# Substitutions in a nanobody against Hoeflea UPF0235 protein LL06_21790

The surface that this nanobody covered on its target, the UPF0235 protein LL06_21790 from Hoeflea, consisted mainly of a helix near the C-terminus and a strand near the N-terminus. It offered a patch of nonpolar side chains, a glutamine and several charged groups. All structures and binding effects described here were predicted by computation, and none was measured.

Target sequence: MSAWVTPRDGAIDVAIRLTPGASLDGIDGLVEDAAGGVRLKARVRAVAEDNKANRAIEKLVAKRLGITKSSVRVVSGETSRSKVLRIEGDPQDLAARLGGLVTAG

Starting nanobody: QVQLQESGGGLEQPGGSLRLSCATSGVTSGIRAVGWYRQAPGKQRELVATFVIPAFTAYADFVEGRFTISRDNAKNTVYLQMNGLRPEDTAVYYCHALRLSRDLPNKADYWGQGTQVTVSS

Predicted structure:
Amino acid sequence: MSAWVTPRDGAIDVAIRLTPGASLDGIDGLVEDAAGGVRLKARVRAVAEDNKANRAIEKLVAKRLGITKSSVRVVSGETSRSKVLRIEGDPQDLAARLGGLVTAG
Amino acid sequence: QVQLQESGGGLEQPGGSLRLSCATSGVTSGIRAVGWYRQAPGKQRELVATFVIPAFTAYADFVEGRFTISRDNAKNTVYLQMNGLRPEDTAVYYCHALRLSRDLPNKADYWGQGTQVTVSS
Repeated sequence: MSAWVTPRDGAIDVAIRLTPGASLDGIDGLVEDAAGGVRLKARVRAVAEDNKANRAIEKLVAKRLGITKSSVRVVSGETSRSKVLRIEGDPQDLAARLGGLVTAG
Repeated sequence: QVQLQESGGGLEQPGGSLRLSCATSGVTSGIRAVGWYRQAPGKQRELVATFVIPAFTAYADFVEGRFTISRDNAKNTVYLQMNGLRPEDTAVYYCHALRLSRDLPNKADYWGQGTQVTVSS
């Protein structure tokens, strides 16, 4: 199983599959691509232009984790639906909170 | 409260293996993650691997596929299987458990006493 969460010093990286322009913001659980890579599937109402979708996913994830928006940033795939978010904070705490999002969904 | 008891540390040769155990006892309701941190002399404590209940795992990049974290639910014990040991893996390894509450944003952290892993150079 490819890791969709990677701990860093004071942060984690999270692999995302983002659908912009959706009817609702939401986190839809995990998806696997044809190469076996695993990503957190999410959708946002924001359209894929001028970083609107990037800012929306940062805000959505921050809200769902109960952390400040400035702690979440897109660090890879800025113009792609396949993105990486870096989330600042204690890696084990953040991983546990992410686990709650995918099991609750 | 919650007590964590580590075991399995020791001295190994490069390329060798060790299996660390972390037994959890006490009031375990609400424990959402159990994992391993390590601290080498003069370095900051760093996360090695975590098991997020019920089955999600994550590993630091430096693990490079050499370690595996697992949980035996019947024994309330989390294991770290360490293969391909290197001298830079030498550190005190600490078990850490995290309790979260859905209805309260509070968390509680529990730490074991640590177990020494030494890989000869």

Residues are numbered sequentially along each chain, without an antibody numbering scheme. At the start, binder residues A33, Y37, L47, T50 and H96 surrounded Q92 of the target helix, while binder F56 spanned the helix and strand. Binder D61 formed a salt bridge with target R8. Each design was made from the best one so far, called the template, and compared with it.

## Design 1: A33S

A33S added a hydroxyl to a CDR1 alanine that rested against target Q92. The A33S form was predicted to grip the target less tightly, and the template was kept. No reliable pose emerged, but a polar group may have been costly to bury here.

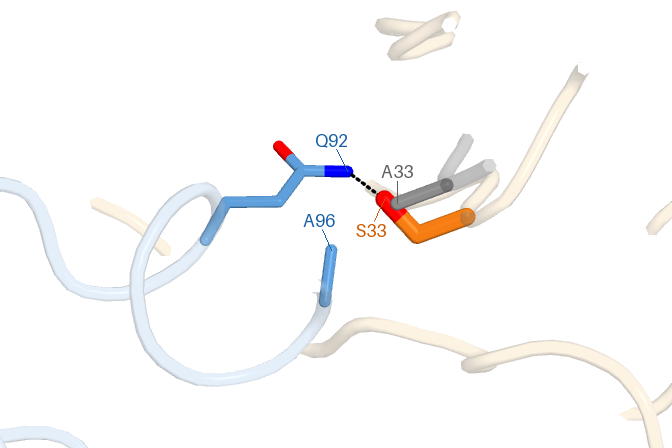
A33S is shown with the old side chain in gray, the new one in orange, and target Q92 and A96 in blue. Dashes in these pictures mark polar contacts in a single prediction; the text counts only contacts that most of the models share.

## Design 2: G35T

G35T put a branched side chain on a CDR1 glycine that only grazed target Q92. For predicted binding, it was strongly detrimental and was dropped. The complex could not be modelled with confidence. Glycine has no side chain, so its value may have been the room it left for Q92.

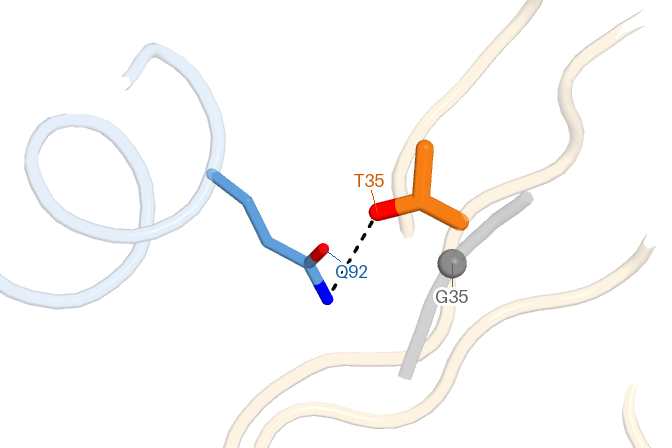
G35T is shown beside target Q92.

## Design 3: G35N/H96S

This design gave the same glycine an amide side chain and shortened H96 in CDR3, which lay against target Q92 and hydrogen-bonded to it. Against the template, the variant lost heavily on predicted affinity and was discarded. Its pose was uncertain, and crowding at position 35 could not be separated from loss of the histidine.

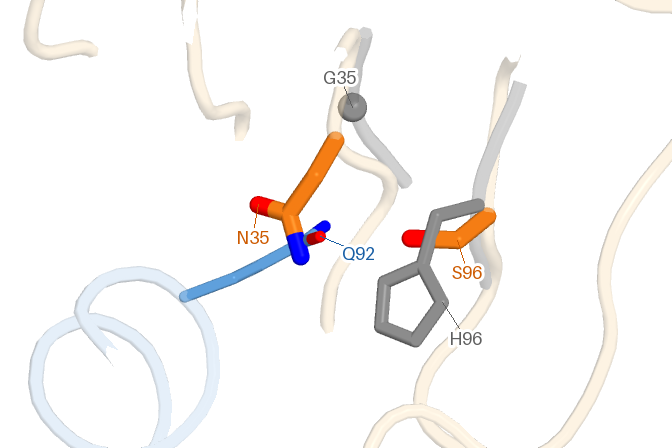
G35N/H96S is laid onto the template's pose, with target Q92.

## Design 4: G35K

G35K introduced a long, positively charged side chain where the binder's glycine had brushed target Q92. In the computation, it rendered the binder far less sticky, so glycine stayed. No dependable pose was found, but lysine's flexibility apparently did not make up for its size or charge.

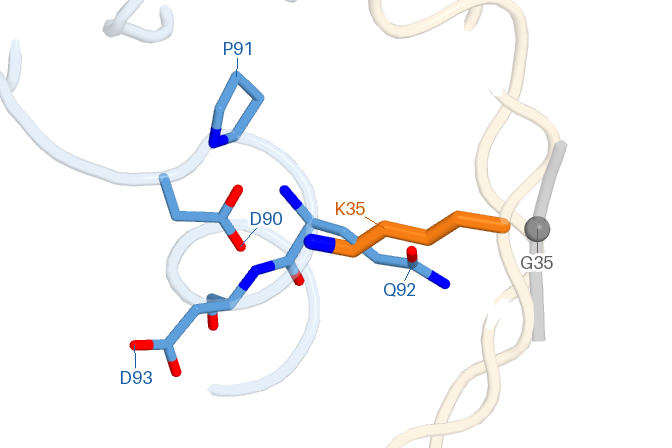
G35K is overlaid on the template's pose near target D90, P91, Q92 and D93.

## Design 5: H96Y

H96Y exchanged the CDR3 histidine, a hydrogen-bond partner of target Q92, for a larger aromatic residue. Scoring suggested poorer binding, and the template stood. The new contacts could not be established, though tyrosine may have been too bulky for the space around Q92.

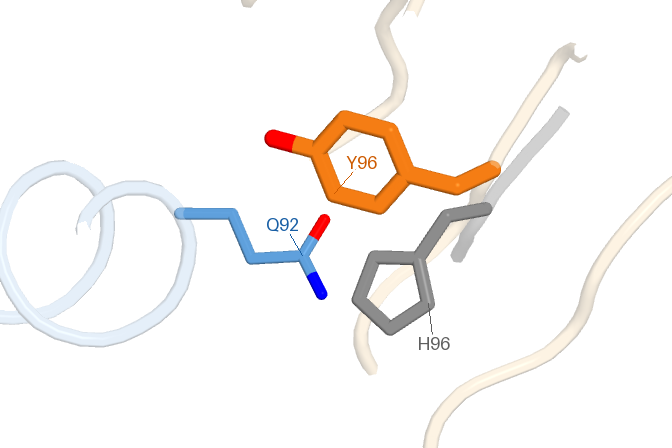
H96Y is shown next to target Q92.

## Design 6: A58K

A58K replaced a CDR2 alanine that sat against V5 and P7 of the target strand. It was predicted to be highly unfavorable for binding and was rejected. The model gave no trustworthy placement. A methyl group plausibly suited this close, nonpolar contact better than a long, charged chain.

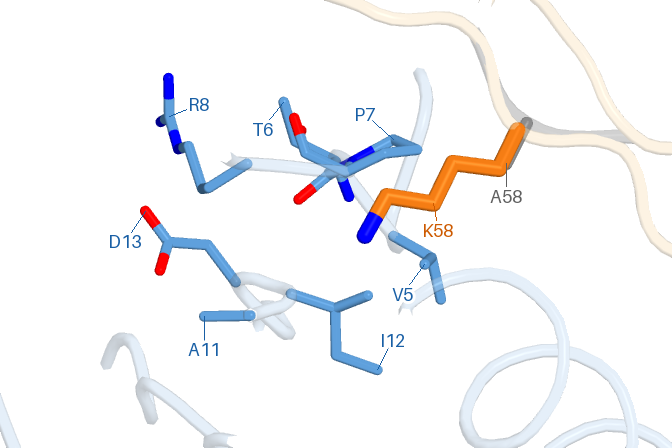
A58K is laid onto the template's pose, with target residues including V5, T6, P7 and R8.

## Design 7: P54Q/L104Y

This pair changed P54 in CDR2, which scarcely reached target T103, and L104 in CDR3, which had no consistent target contact. The P54Q/L104Y form was predicted to grip the target much more tightly and became the template.

Binder Y104 now lay against target R97, while Q54 remained peripheral. Elsewhere, binder F56 reached target L98 and binder Y59 reached target M1, although binder A33 and T50 lost their packing against target Q92. An aromatic ring can pair well with arginine, and replacing proline can relax a loop, so either substitution could have contributed.

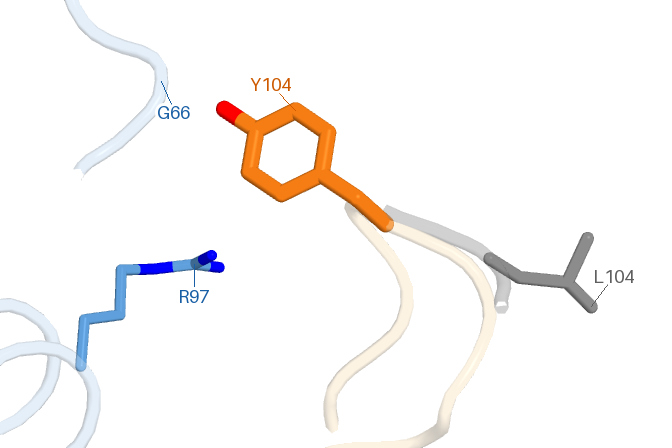
L104Y is shown with target G66 and R97.

## Design 8: V34M/Q54P

V34M lengthened a CDR1 residue at the margin of target Q92, and Q54P restored the CDR2 proline near target T103. For modelled binding, the pair was strongly detrimental, and neither was kept.

Both new residues still made little contact. Binder A33, Y37 and T50 gained interactions with target Q92, but binder A55, F56 and Y59 lost those with target G99, L98 and M1, respectively. This partial reversal of the preceding changes hinted that position 54 influenced how CDR2 sat, although methionine could also have been responsible.

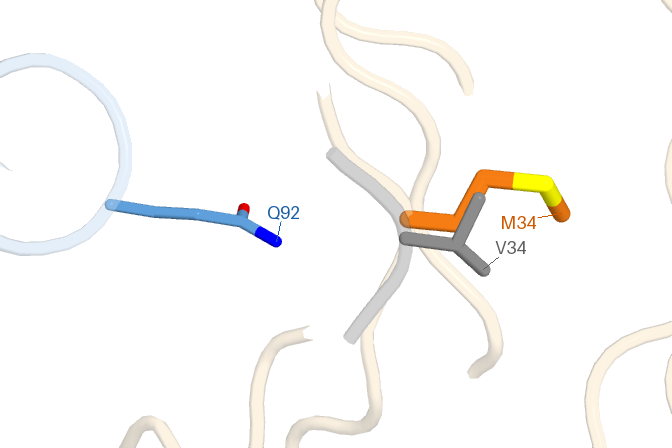
V34M is shown near target Q92.

## Design 9: G35L

G35L placed a bulky hydrophobic residue at the CDR1 glycine bordering target Q92. The variant lost to the template on computed affinity by a wide margin and was set aside. Its binding geometry was unresolved. Since nonpolar leucine fared like the polar replacements, lack of space seemed the likeliest cause.

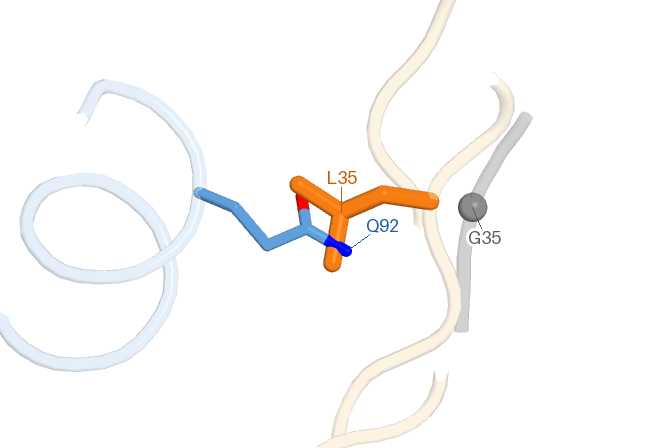
G35L is superimposed on the template's pose beside target Q92.

## Design 10: F56I

F56I removed the CDR2 aromatic ring that contacted target W4 and V5 along with A95, L98 and G99 of the target helix. It rendered the binder much less sticky in the prediction, so phenylalanine remained. No convincing pose resulted. Although hydrophobic, isoleucine probably lacked the reach and flat face to cover this patch.

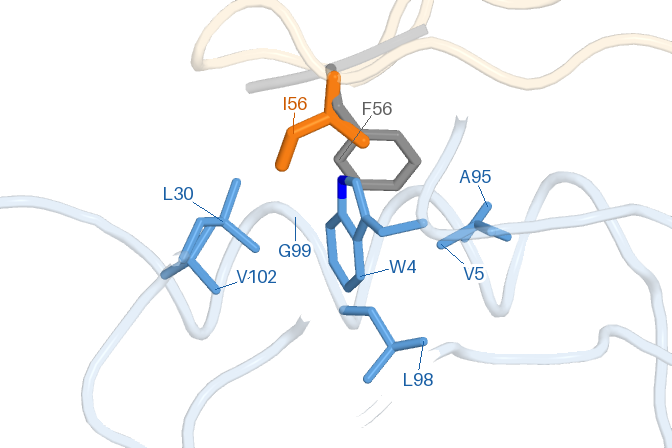
F56I is shown among target residues including W4, V5, A95, L98 and G99.

## Design 11: Y59I

Y59I replaced a CDR2 tyrosine that leaned on target M1. Scoring suggested better binding, and this design became the template. Isoleucine gave up the M1 contact and only skimmed target P7, so the contacts did not explain the gain.

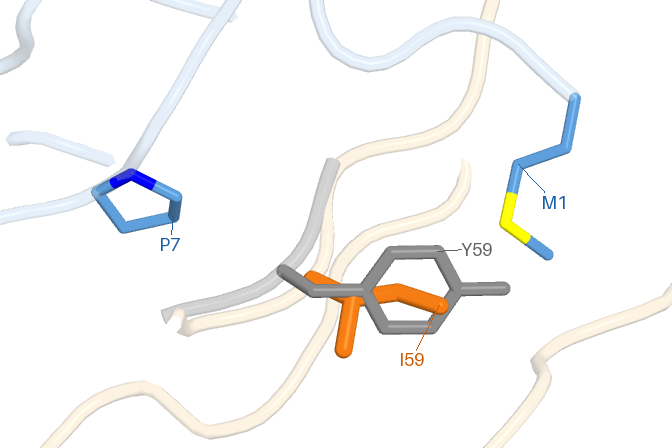
Y59I is shown with target M1 and P7.

## Design 12: H96D

H96D put a short acidic side chain in place of the CDR3 histidine, which in this template touched target Q92 without a hydrogen bond. It was predicted to be favorable for binding and was carried forward.

Binder D96 hydrogen-bonded to target Q92, as did binder Y37 and the backbone of G35, while A33 regained its packing there. The compact carboxylate probably accepted a hydrogen bond from the glutamine's amide while leaving it room to meet other partners.

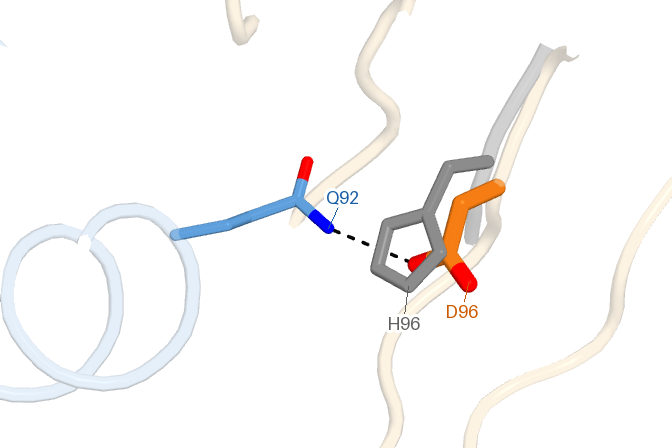
H96D is shown beside target Q92.

## Design 13: D103S

D103S removed a negative charge from a CDR3 position in faint contact with target R97. The D103S form was predicted to grip about as tightly as the template, which was retained. Serine was equally peripheral, suggesting that opposite charges had contributed little merely by being near each other.

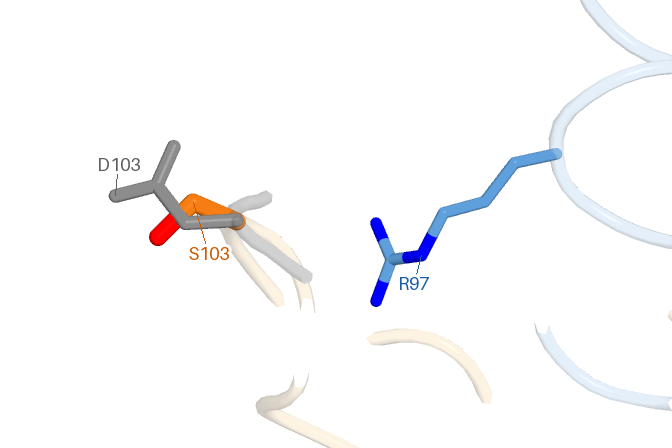
D103S is shown near target R97.

## Design 14: R32N/R102Y

This design replaced R32 in CDR1, which grazed target A96, and R102 in CDR3, which made a backbone hydrogen bond to target R97. For predicted binding, the pair was roughly neutral and was not adopted. Binder N32 stayed marginal and Y102 kept the hydrogen bond, presumably because that bond did not require an arginine side chain.

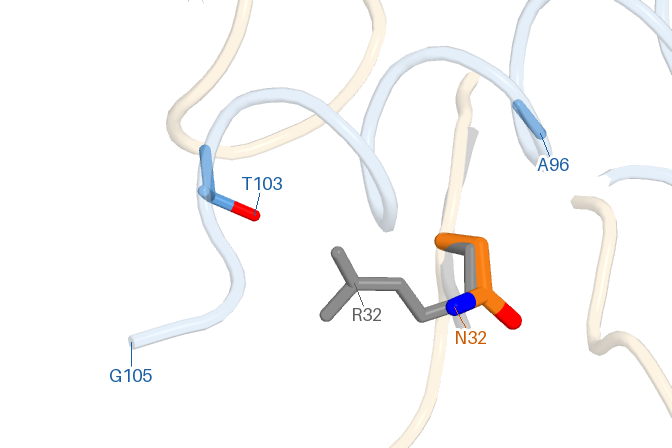
R32N is shown with target A96, T103 and G105.

## Design 15: G35D

G35D added a carboxylate to the CDR1 glycine, whose backbone now hydrogen-bonded to target Q92. Against the template, it lost badly on predicted affinity and was discarded. No reliable pose was obtained. Crowding again seemed likely, perhaps compounded by repulsion from binder D96.

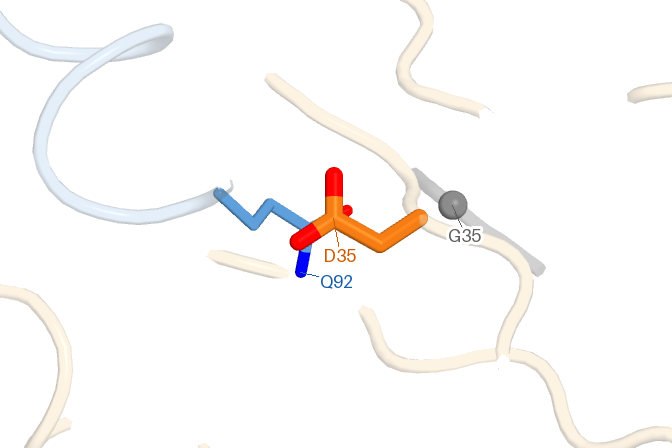
G35D is laid onto the template's pose next to target Q92.

## Design 16: I59L

I59L moved the branch point of a CDR2 side chain that lightly touched target T6 and P7. As modelled, it left the binder about as sticky as before, and isoleucine stayed. Leucine only brushed target V5, T6 and P7, a contact probably too loose to distinguish the isomers.

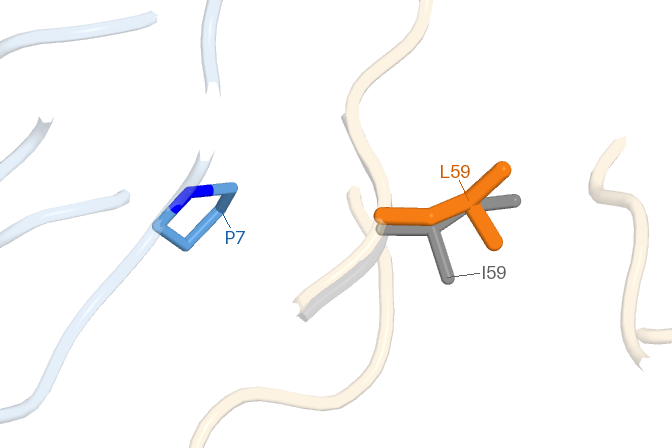
I59L is shown beside target P7.

## Design 17: L98G/R102T

In CDR3, L98G removed a side chain that rested on target Q92, and R102T changed a residue with a backbone hydrogen bond to target R97. Scoring suggested much poorer binding, so the template was kept.

Both new residues made only slight contact. Target Q92 lost its packing with binder A33 and its hydrogen bonds with binder G35 and Y37, though it gained a backbone hydrogen bond with binder D96. A33 instead met target A96, and Y37 bonded to target D90. Leucine may have held Q92 in place, but threonine could also have disturbed the loop.

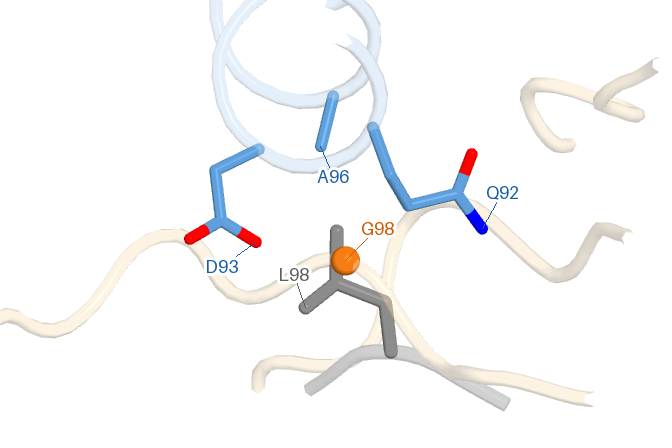
L98G is shown with target Q92, D93 and A96.

## The resulting nanobody

Design 12 was the best overall, carrying P54Q/Y59I/H96D/L104Y. It was predicted to bind far better than the starting nanobody, with a confidently modelled interface.

Final sequence: QVQLQESGGGLEQPGGSLRLSCATSGVTSGIRAVGWYRQAPGKQRELVATFVIQAFTAIADFVEGRFTISRDNAKNTVYLQMNGLRPEDTAVYYCDALRLSRDYPNKADYWGQGTQVTVSS

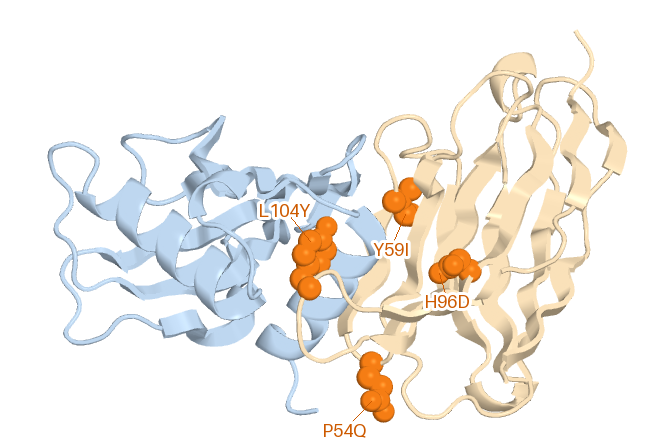
The final complex is shown with the target in pale blue, the binder in pale orange, and side chains that differ from the start as orange spheres.

## What this target wants from a binder

The predictions favored a close-fitting pocket around target Q92. Binder Y37, T50, a short acidic D96 and the backbone of G35 supplied hydrogen bonds, while nonpolar A33, L47 and L98 lined the walls. Toward the target strand, the favored binder kept an aromatic F56, a small A58, and D61 paired with target R8. Isoleucine and leucine served about equally at binder position 59.

The predictions also favored Q54 and Y104, which were introduced together. In the final model, binder Y104 contacted target I67, D93, L94 and R97 and hydrogen-bonded to the backbone of target D90, whose side chain paired with binder K107. Binder S101, R102 and N106 held target R97 through backbone hydrogen bonds.

The predictions argued against every side chain tried at binder position 35, as well as serine at 33, isoleucine at 56, lysine at 58, tyrosine at 96, and the pairs V34M/Q54P and L98G/R102T.